# Substitutions in a minibinder against the ANTI-SILENCING 1 BAH domain

The target is the BAH domain of the *Arabidopsis thaliana* protein ANTI-SILENCING 1. Its site combines aromatic and polar side chains on strands with a short helical stretch and neighbouring loops.

Target sequence: DEYRLYDCVLVGNASEPDSTEPFIGMIIKIWEHANKHIPKKVKLLWFFKPSEIAPYLEGVPNVLANEVFLASGEGLGLANTNQLEAIGGKCSVLCISKDKRNPQPSDEKFNSADFVFCRAFDVGSCKVVDTI

Starting minibinder, 66 residues: MAIMKDLNEKDQKELIKLLSKLDKAIEEDKSEEEIKKAKDEVRKFLKKHPGVKLFPPFETLIYNAL

Backbone model:
Amino acid sequence: DEYRLYDCVLVGNASEPDSTEPFIGMIIKIWEHANKHIPKKVKLLWFFKPSEIAPYLEGVPNVLANEVFLASGEGLGLANTNQLEAIGGKCSVLCISKDKRNPQPSDEKFNSADFVFCRAFDVGSCKVVDTI
Amino acid sequence: MAIMKDLNEKDQKELIKLLSKLDKAIEEDKSEEEIKKAKDEVRKFLKKHPGVKLFPPFETLIYNAL
Repeated sequence: DEYRLYDCVLVGNASEPDSTEPFIGMIIKIWEHANKHIPKKVKLLWFFKPSEIAPYLEGVPNVLANEVFLASGEGLGLANTNQLEAIGGKCSVLCISKDKRNPQPSDEKFNSADFVFCRAFDVGSCKVVDTI
Repeated sequence: MAIMKDLNEKDQKELIKLLSKLDKAIEEDKSEEEIKKAKDEVRKFLKKHPGVKLFPPFETLIYNAL
């Protein structure tokens, strides 16, 4: 199979099919329904692009051009089920640390990643959370 | 775009609870009737709060998840 647990993936926006900006998620579950007419499913933990949470970024410093924010907070509403066929391909998401005591990625690794994250967005409070 | 700016904290928690219930029903392969009931609860909430928008990935629960 092409997709595995913890792959980061691009997901098409079915509600806005003319959009060229896919959603970004990480696969945390893959399964098939007993009824084979129902497509295979994935559970995706979301990363939010700055444009998706823009109203909540006021006062948030140093947002990088390719930064995304890991969904966090309470409950399963941070992740949701999609059909496997909604995935449009894999992407790379690099976890980086804002804690200067930790090693930082090389410039080559940093520049080769499609996206980076170092902080989360708590959906319940609608706040960026600096600790990952 | 963000779901929570136009809701107080209580209503934000309620919406997350309803979305989590819907997602869990789909994940656990509940009956079509149970999934529809959970979708309807989300729809009723959204009607009470016109102008509130879901984060775009959460909209997939309403439009595309079965």

At the start, the binder's third helix lies against target Phe23, Trp46, Phe48 and Asn80. Its first helix reaches target Lys43 and Thr81, and its N-terminal loop meets target Tyr56.

All structures and binding effects described here are computed, not measured. Each mutant is compared with the parent sequence, the best design up to that point. Substituted residues always belong to the binder.

## The first helix, the third helix and their flanking loops

Mutant 1 changes Asp23 to Phe, Pro56 to Gly and Leu66 to Glu. Asp23 grazes target Leu76, Asn80 and Thr81, Pro56 rests on target Phe23, and Leu66 has no steady partner. The mutant is a poorer predicted binder and cannot be placed reliably on the target. Glycine may loosen the start of the third helix, although its effect is not isolated.

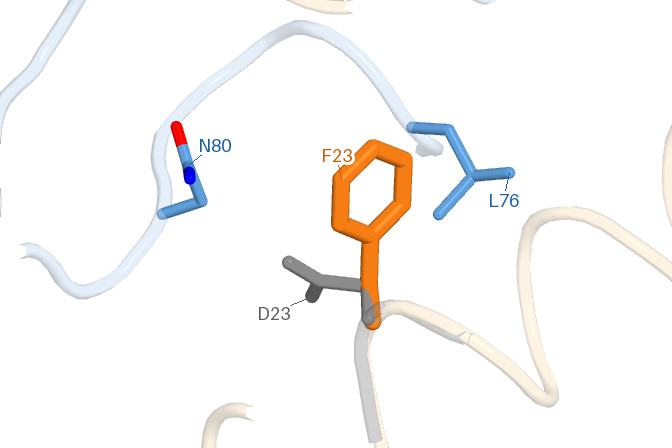
Asp23 to Phe near target Leu76 and Asn80, with the old binder overlaid on the new pose, the old side chain gray, the new one orange and target residues blue. Only one of the repeated predictions is pictured each time, with dashes for its possible hydrogen bonds; some don't hold up in repeat predictions, and the text doesn't count them.

Mutant 2 carries Met4 to Tyr, Asp23 to Gln and Tyr63 to Lys. Met4 brushes target Tyr56, Asp23 has the same light contacts, and Tyr63 lies on target Ser15. The modelled interface deteriorates. No dependable pose emerges, so removal of the Tyr63 ring is only one possible cause.

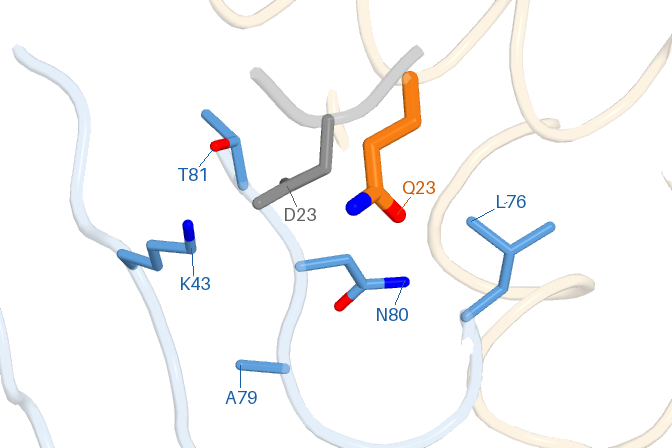
Asp23 to Gln, with target Lys43, Leu76, Asn80 and Thr81.

In mutant 3, the substitutions are Met4 to Ile, Phe55 to Val and Asn64 to Trp. Phe55 sits against target Phe48 and Phe121, while Met4 and Asn64 skim target Tyr56 and Ala14, respectively. Predicted binding is about unchanged, and the parent sequence stays. In a shifted pose, Trp64 contacts target Lys41, Asn82 and Gln83, whereas Val55 only grazes target Glu52 and Ile4 is disengaged. Gains and losses may cancel.

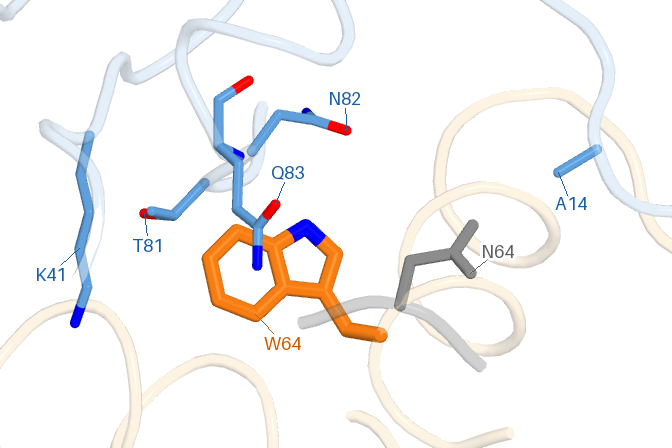
Asn64 to Trp, with target Ala14, Lys41, Asn82 and Gln83.

Mutant 4 combines Ala2 to Leu, Lys24 to Phe and Asp29 to Ile. Ala2 touches target Tyr56, Lys24 lacks a partner, and Asp29 meets target His33 and forms a salt bridge with target Lys41. The modelled interface holds level, and nothing is kept. Leu2 adds target Phe121 and Cys126, Ile29 contacts target Trp31, His33 and Ile38, and Phe24 stays free. The extra nonpolar contact perhaps only offsets the lost charge pair.

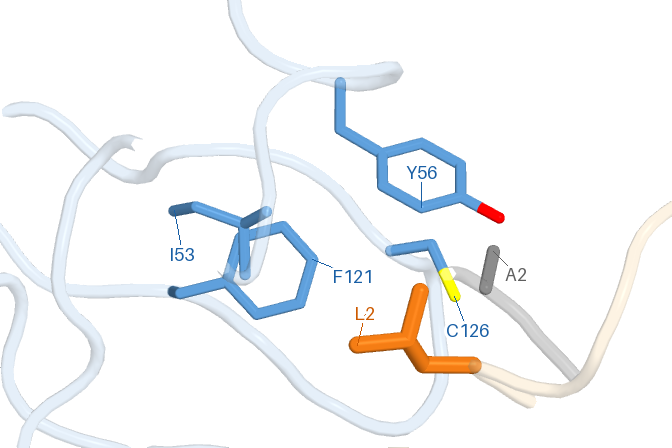
Ala2 to Leu near target Tyr56, Phe121 and Cys126, with the old binder overlaid on the new pose.

Mutant 5 changes Asp23 to His, Asp40 to Ser and Thr60 to Asn. Asp23 is at the fringe of the site and Asp40 makes no lasting contact, while Thr60 touches target Phe23 and hydrogen-bonds to target Asn80. The modelled interface improves greatly, and this becomes the parent sequence. Asn60 keeps both contacts, reaches target Trp46 and adds a hydrogen bond to target Asn82. His23 settles on target Leu76, and Ser40 remains unengaged. An amide that both donates and accepts hydrogen bonds plausibly suits the two target asparagines, but the other substitutions may share the credit.

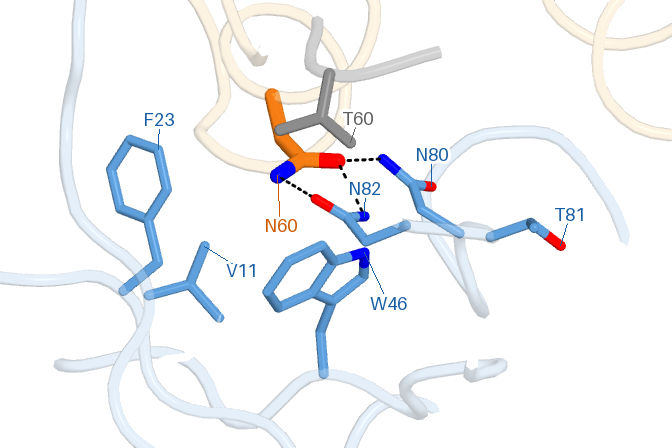
Thr60 to Asn, with target Phe23, Trp46, Asn80 and Asn82.

## The chain ends and the third helix

Mutant 6 introduces Ala2 to Phe, Ser20 to Gln and Glu59 to Ile. The Ala2 backbone hydrogen-bonds to target Tyr56, and Ser20 skims target Leu76. Glu59 hydrogen-bonds to target Asn13 and Ser15 and touches target Phe23. Together the substitutions are expected to hurt severely. With no trustworthy pose, the contacts cannot show which is responsible.

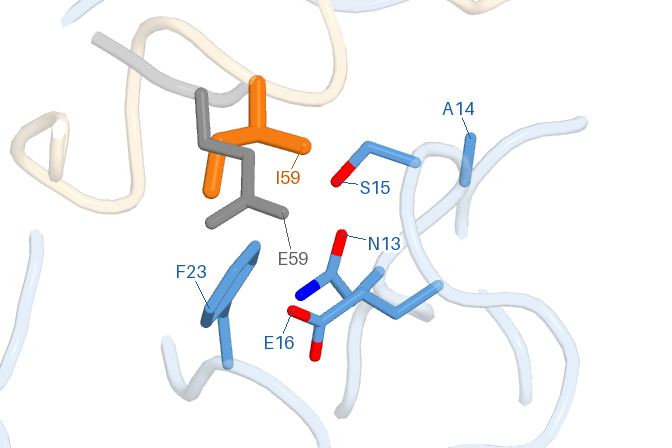
Glu59 to Ile, with target Asn13, Ser15 and Phe23.

Mutant 7 has Met1 to Tyr, Tyr63 to His and Leu66 to Tyr. The old residues touch target Leu76, Ser15 and, faintly, Gln83, respectively. Predicted binding hardly moves, so the parent sequence stands. Tyr1 spreads over target Gly75, Leu76 and Gly124, His63 retains target Ser15, and Tyr66 hydrogen-bonds to target Lys41. Lost backbone hydrogen bonds from binder Ala2 and Ile3 to target Tyr56 may balance these additions.

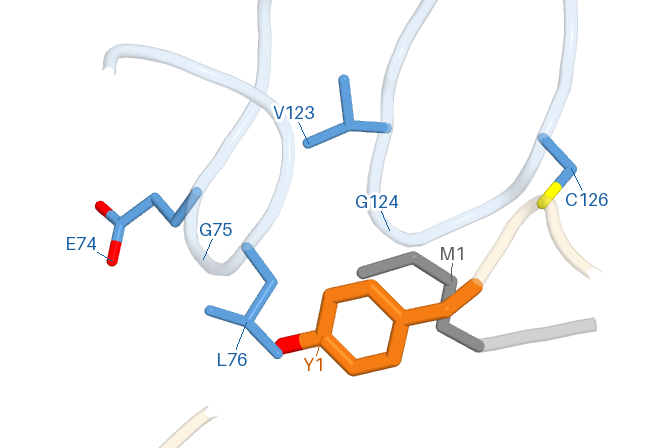
Met1 to Tyr, with target Gly75, Leu76 and Gly124.

Met1 to Gly, Pro57 to Ser and Leu66 to Asn make up mutant 8. Met1 contacts target Leu76, and Leu66 grazes target Gln83. Pro57 nestles against target Trp46, Phe48 and Gly77, its backbone hydrogen-bonded to target Asn80. The set is expected neither to help nor to hurt and is dropped. Ser57 adds a hydrogen bond to the target Gly77 backbone, while both new terminal residues make only glancing contact. Reduced packing elsewhere may offset the new bond.

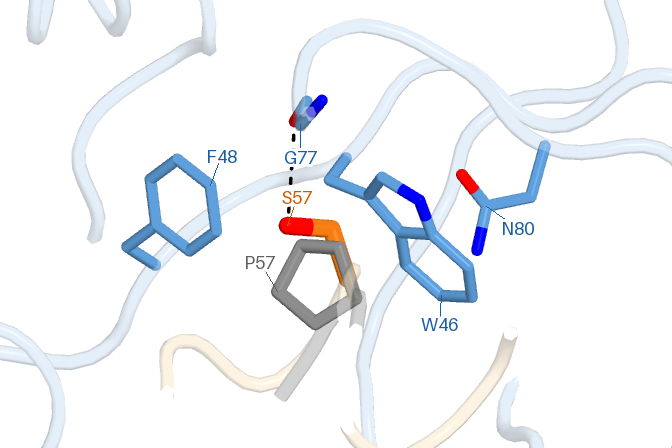
Pro57 to Ser, with target Trp46, Phe48, Gly77 and Asn80.

## The aromatic centre and the target's Leu76 loop

Mutant 9 changes Ile3 to Tyr, Phe58 to Thr and Asn60 to Trp. Ile3 engages target Tyr56 and Cys126, Phe58 leans on target Leu76, and Asn60 bridges target Asn80 and Asn82. It is a far poorer predicted binder, with no well-defined placement. Tryptophan is probably too bulky to reproduce the amide's bonds, though the other substitutions may contribute.

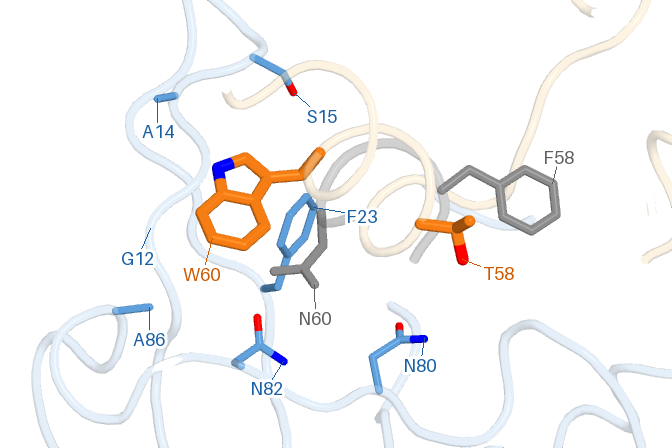
Asn60 to Trp and Phe58 to Thr, with target Phe23, Asn80 and Asn82.

Mutant 10 carries Leu19 to Asn, Pro57 to Leu and Glu59 to Phe. Leu19 brushes target Leu76, Pro57 abuts target Trp46 and Phe48, and Glu59 bonds to target Asn13 and Ser15. The modelled interface deteriorates sharply, and the pose becomes uncertain. Leucine may overfill the space at position 57, and a polar residue at 19 could disturb the binder's own packing.

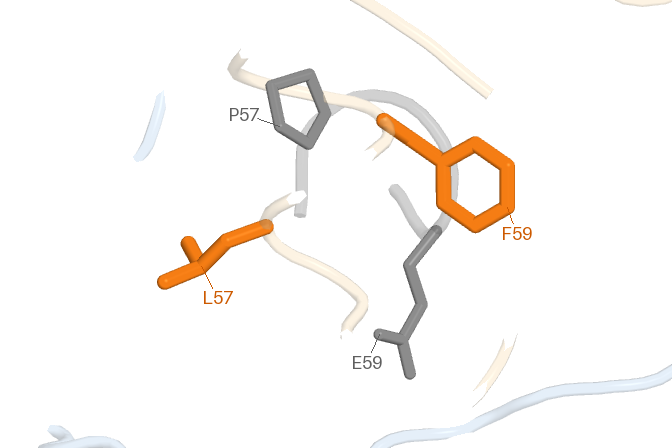
Pro57 to Leu and Glu59 to Phe, with the old binder overlaid on the new pose and no target residue near enough to draw.

Mutant 11 pairs Ile16 to Ser with Asn60 to Met. Ile16 rests on target Leu76, and Asn60 bonds to the two target asparagines. The pair is expected to hurt greatly. Met60 contacts target Val11, Phe23 and Trp46 but makes neither hydrogen bond, and Ser16 scarcely reaches target Leu76. Nonpolar packing seems a poor replacement for those bonds, although the loss at 16 may also matter.

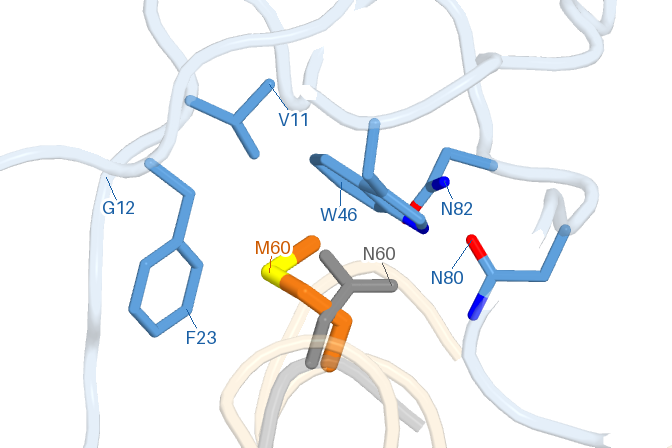
Asn60 to Met, with target Val11, Phe23, Trp46, Asn80 and Asn82.

Mutant 12 joins Ile3 to Leu with Pro57 to Ser. Ile3 contacts target Tyr56 and Cys126, and Pro57 lies against target Trp46, Phe48 and Gly77. The result is a slightly better predicted binder and the new parent sequence. Ser57 preserves that packing and hydrogen-bonds to the target Gly77 backbone, while Leu3 rests on target Pro55 and Tyr56. Binder Phe55 gains target Ile53, Tyr56 and Phe121. A small hydroxyl side chain appears to fit, but the neutral mutant 8 cautions against crediting serine alone.

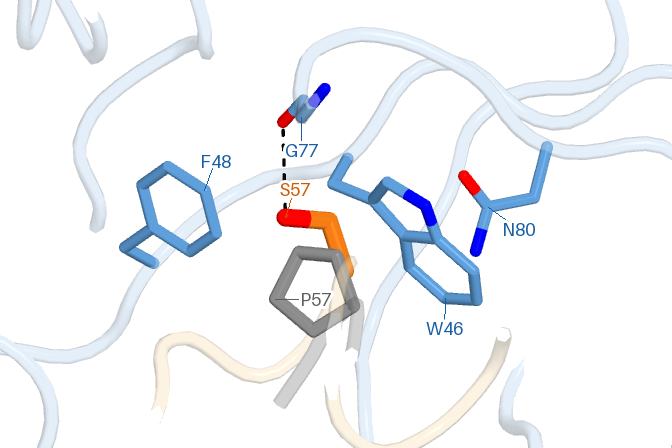
Pro57 to Ser among target Trp46, Phe48, Gly77 and Asn80.

In mutant 13, the substitutions are Lys53 to Tyr, Ser57 to Leu and Asn60 to His. Lys53 skims target Glu16, while Ser57 and Asn60 supply hydrogen bonds to target Gly77, Asn80 and Asn82. The modelled interface deteriorates severely, leaving no credible pose. Enlarging two closely fitted central residues probably crowds the site.

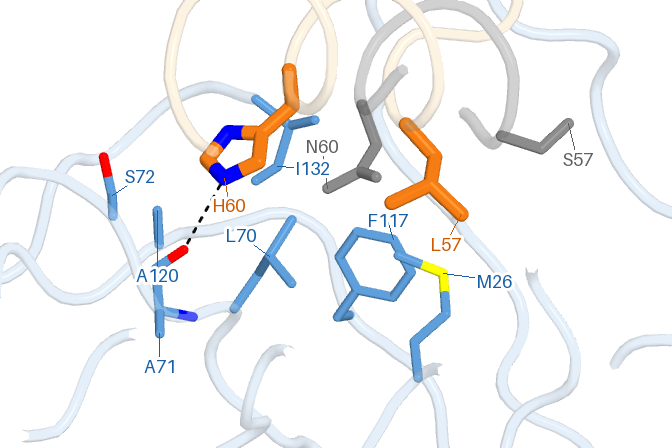
Asn60 to His and Ser57 to Leu near target Met26, Leu70 and Phe117, with the old binder overlaid on the new pose.

Mutant 14 changes Phe58 to Ile, Leu61 to Ile and Asn64 to Ile. Phe58 covers target Leu76 and Gly77, Leu61 grazes target Asn80, and Asn64 brushes target Thr81 and Asn82. This is a poorer predicted binder. Yet Ile58 keeps both partners, Ile61 presses on target Asn80, and Ile64 reaches target Val11, Ala14 and Phe23. The cost may come from β-branched side chains straining the helix, or from the lost salt bridge between binder Glu27 and target Lys43.

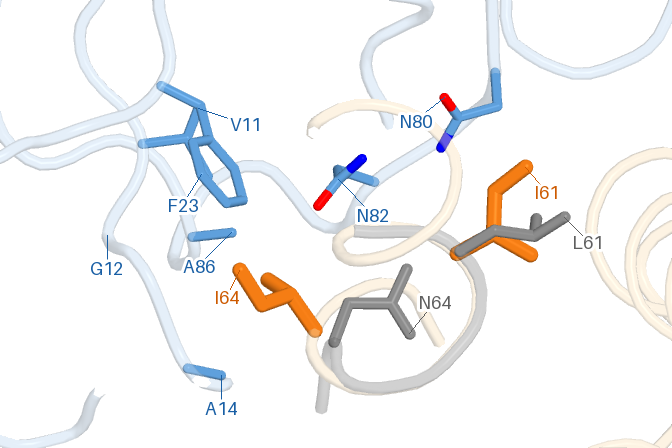
Asn64 to Ile and Leu61 to Ile, with target Val11, Ala14, Phe23 and Asn80.

Mutant 15 alters three neighbours: Ser57 to Phe, Phe58 to Ser and Glu59 to Thr. Ser57 faces target Trp46 and Phe48, Phe58 covers target Leu76 and Gly77, and Glu59 bonds to target Ser15. The combination is expected to hurt badly. The pose shifts, with Phe57 on target Leu76 and Gly77, Ser58 disengaged, and Thr59 touching target Ser15 and Phe23. A ring at 57 apparently cannot fit where serine does.

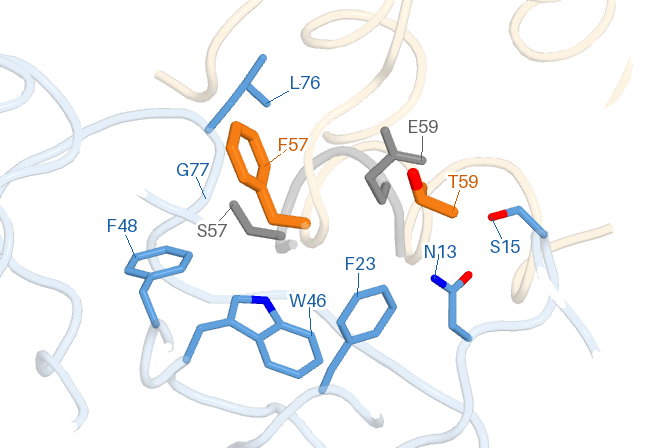
Ser57 to Phe and Glu59 to Thr, with target Ser15, Phe23, Trp46, Leu76 and Gly77.

Mutant 16 combines Lys5 to Ala, Pro56 to Trp and Ser57 to Phe. Lys5 touches target Tyr56, Pro56 meets target Phe23, Phe48 and Glu52, and Ser57 sits by target Trp46 and Gly77. A far poorer predicted binder results, and its position is unresolved. Two large rings likely keep the third helix from approaching the aromatic surface.

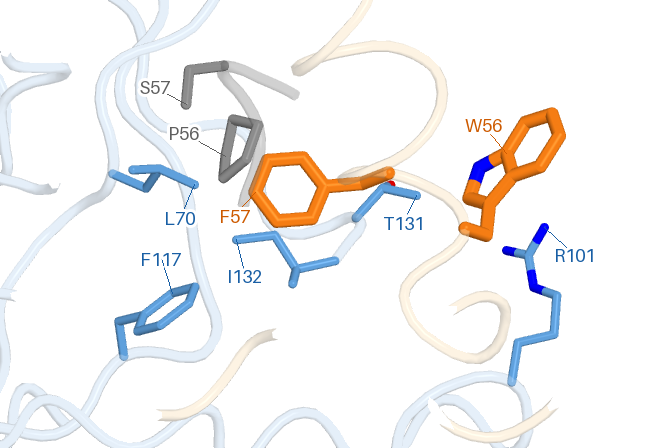
Ser57 to Phe and Pro56 to Trp near target Leu70, Arg101 and Phe117, with the old binder overlaid on the new pose.

Mutant 17 introduces Ile16 to Asp, Phe58 to Gly and Asn60 to Leu. Ile16 and Phe58 both contact target Leu76, and Asn60 bonds to target Asn80 and Asn82. The modelled interface deteriorates greatly, with no reliable pose. Stripping nonpolar cover from target Leu76 and removing the amide at 60 are both plausible causes.

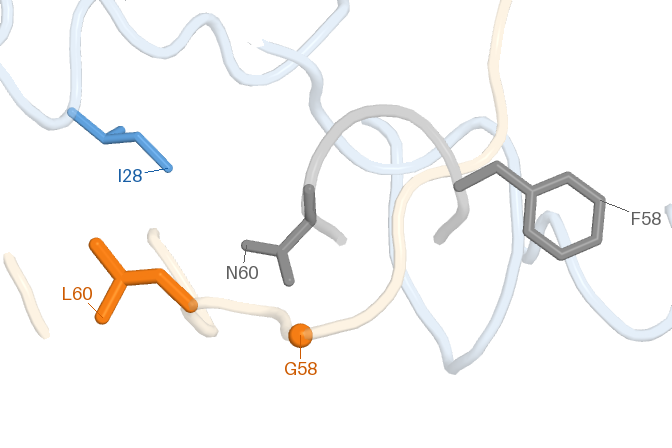
Asn60 to Leu and Phe58 to Gly near target Ile28, with the old binder overlaid on the new pose.

## The rim and the C-terminal tail

Mutant 18 has Ile16 to His, Glu59 to Ile and Leu66 to Gln. Ile16 touches target Leu76, Glu59 engages target Ser15 and Phe23, and Leu66 skims target Lys41, Thr81 and Gln83. The modelled interface improves slightly, and all three are carried forward. His16 keeps target Leu76, Ile59 keeps target Phe23, and the Gln66 backbone hydrogen-bonds to target Lys41, possibly steadying the tail. The hydrogen bonding of Glu59 thus seems dispensable here, which points toward the other substitutions as the trouble in mutant 6.

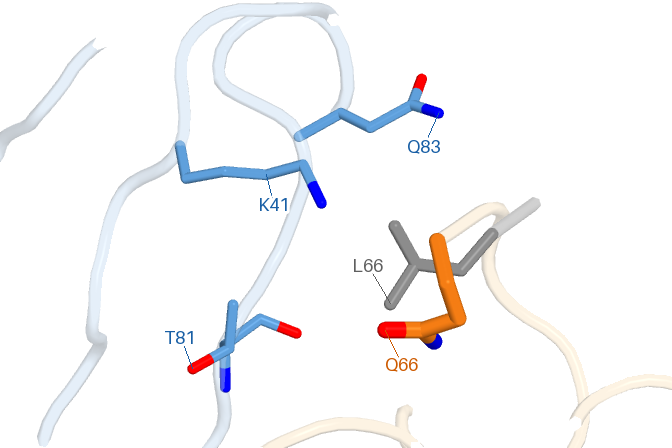
Leu66 to Gln, with target Lys41, Thr81 and Gln83.

Mutant 19 pairs Lys5 to Thr with Asn64 to Ile. Lys5 grazes target Pro55, and Asn64 lightly meets target Val11, Gly12, Ala14 and Asn82. It is a far poorer predicted binder. Thr5 has no steady partner, and Ile64 contacts target Ala14 and Ala86. Binder Phe55 loses target Tyr56 and Cys126, and binder Glu27 loses its salt bridge, as in mutant 14. Ile64 may draw the binder out of position, but neither mutant isolates it.

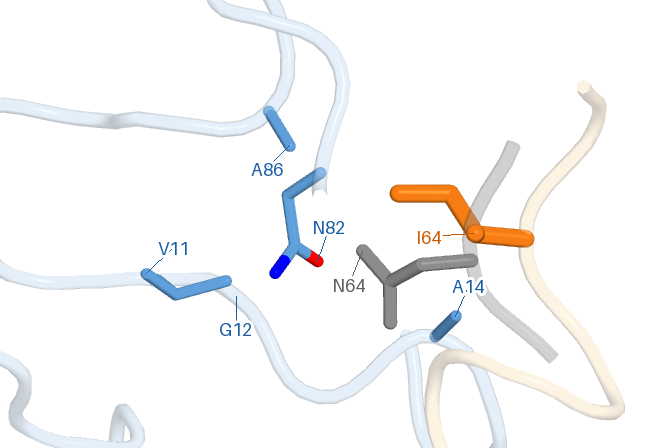
Asn64 to Ile, with target Val11, Ala14, Asn82 and Ala86.

## The interface as a whole

The best design is mutant 18, a far better predicted binder than the start, with a confidently modelled interface. It carries Ile3 to Leu, Ile16 to His, Asp23 to His, Asp40 to Ser, Pro57 to Ser, Glu59 to Ile, Thr60 to Asn and Leu66 to Gln.

Final sequence: MALMKDLNEKDQKELHKLLSKLHKAIEEDKSEEEIKKAKSEVRKFLKKHPGVKLFPSFINLIYNAQ

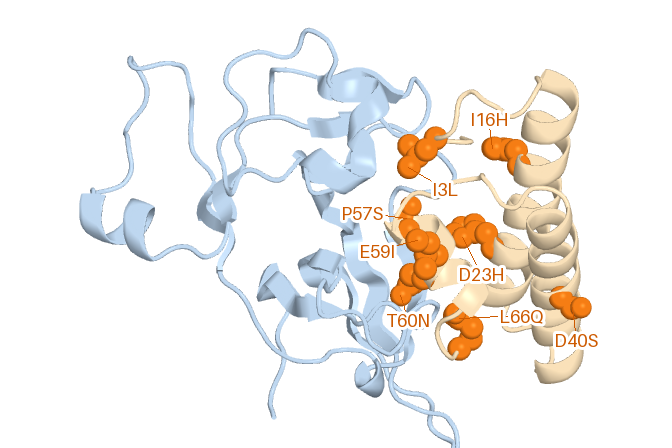
The final complex, with the target pale blue, the binder pale orange and side chains that differ from the start as orange spheres.

The predictions favor an interface centred on binder positions 55 to 60, although every preference is inferred from grouped substitutions. Position 60 suits an amide that hydrogen-bonds to target Asn80 and Asn82. Position 57 suits a compact residue, serine or proline, against target Trp46, Phe48 and Gly77. Around them, binder Phe55, Pro56, Phe58 and Ile59 provide nonpolar packing, though valine at 55 and glutamate at 59 are tolerated.

At the rim, the favored designs cover target Leu76 with isoleucine or histidine at 16 and histidine at 23. They also keep the N-terminal loop on target Tyr56 and binder Glu27 paired with target Lys43. The terminal residues accept varied side chains.

The predictions disfavor large residues at 57, bulky or nonpolar residues at 60, and combinations that replace Pro56 or Phe58 or put isoleucine at 64. Extra hydrophobic contact at the edges is not expected to help when it costs existing hydrogen bonds or salt bridges.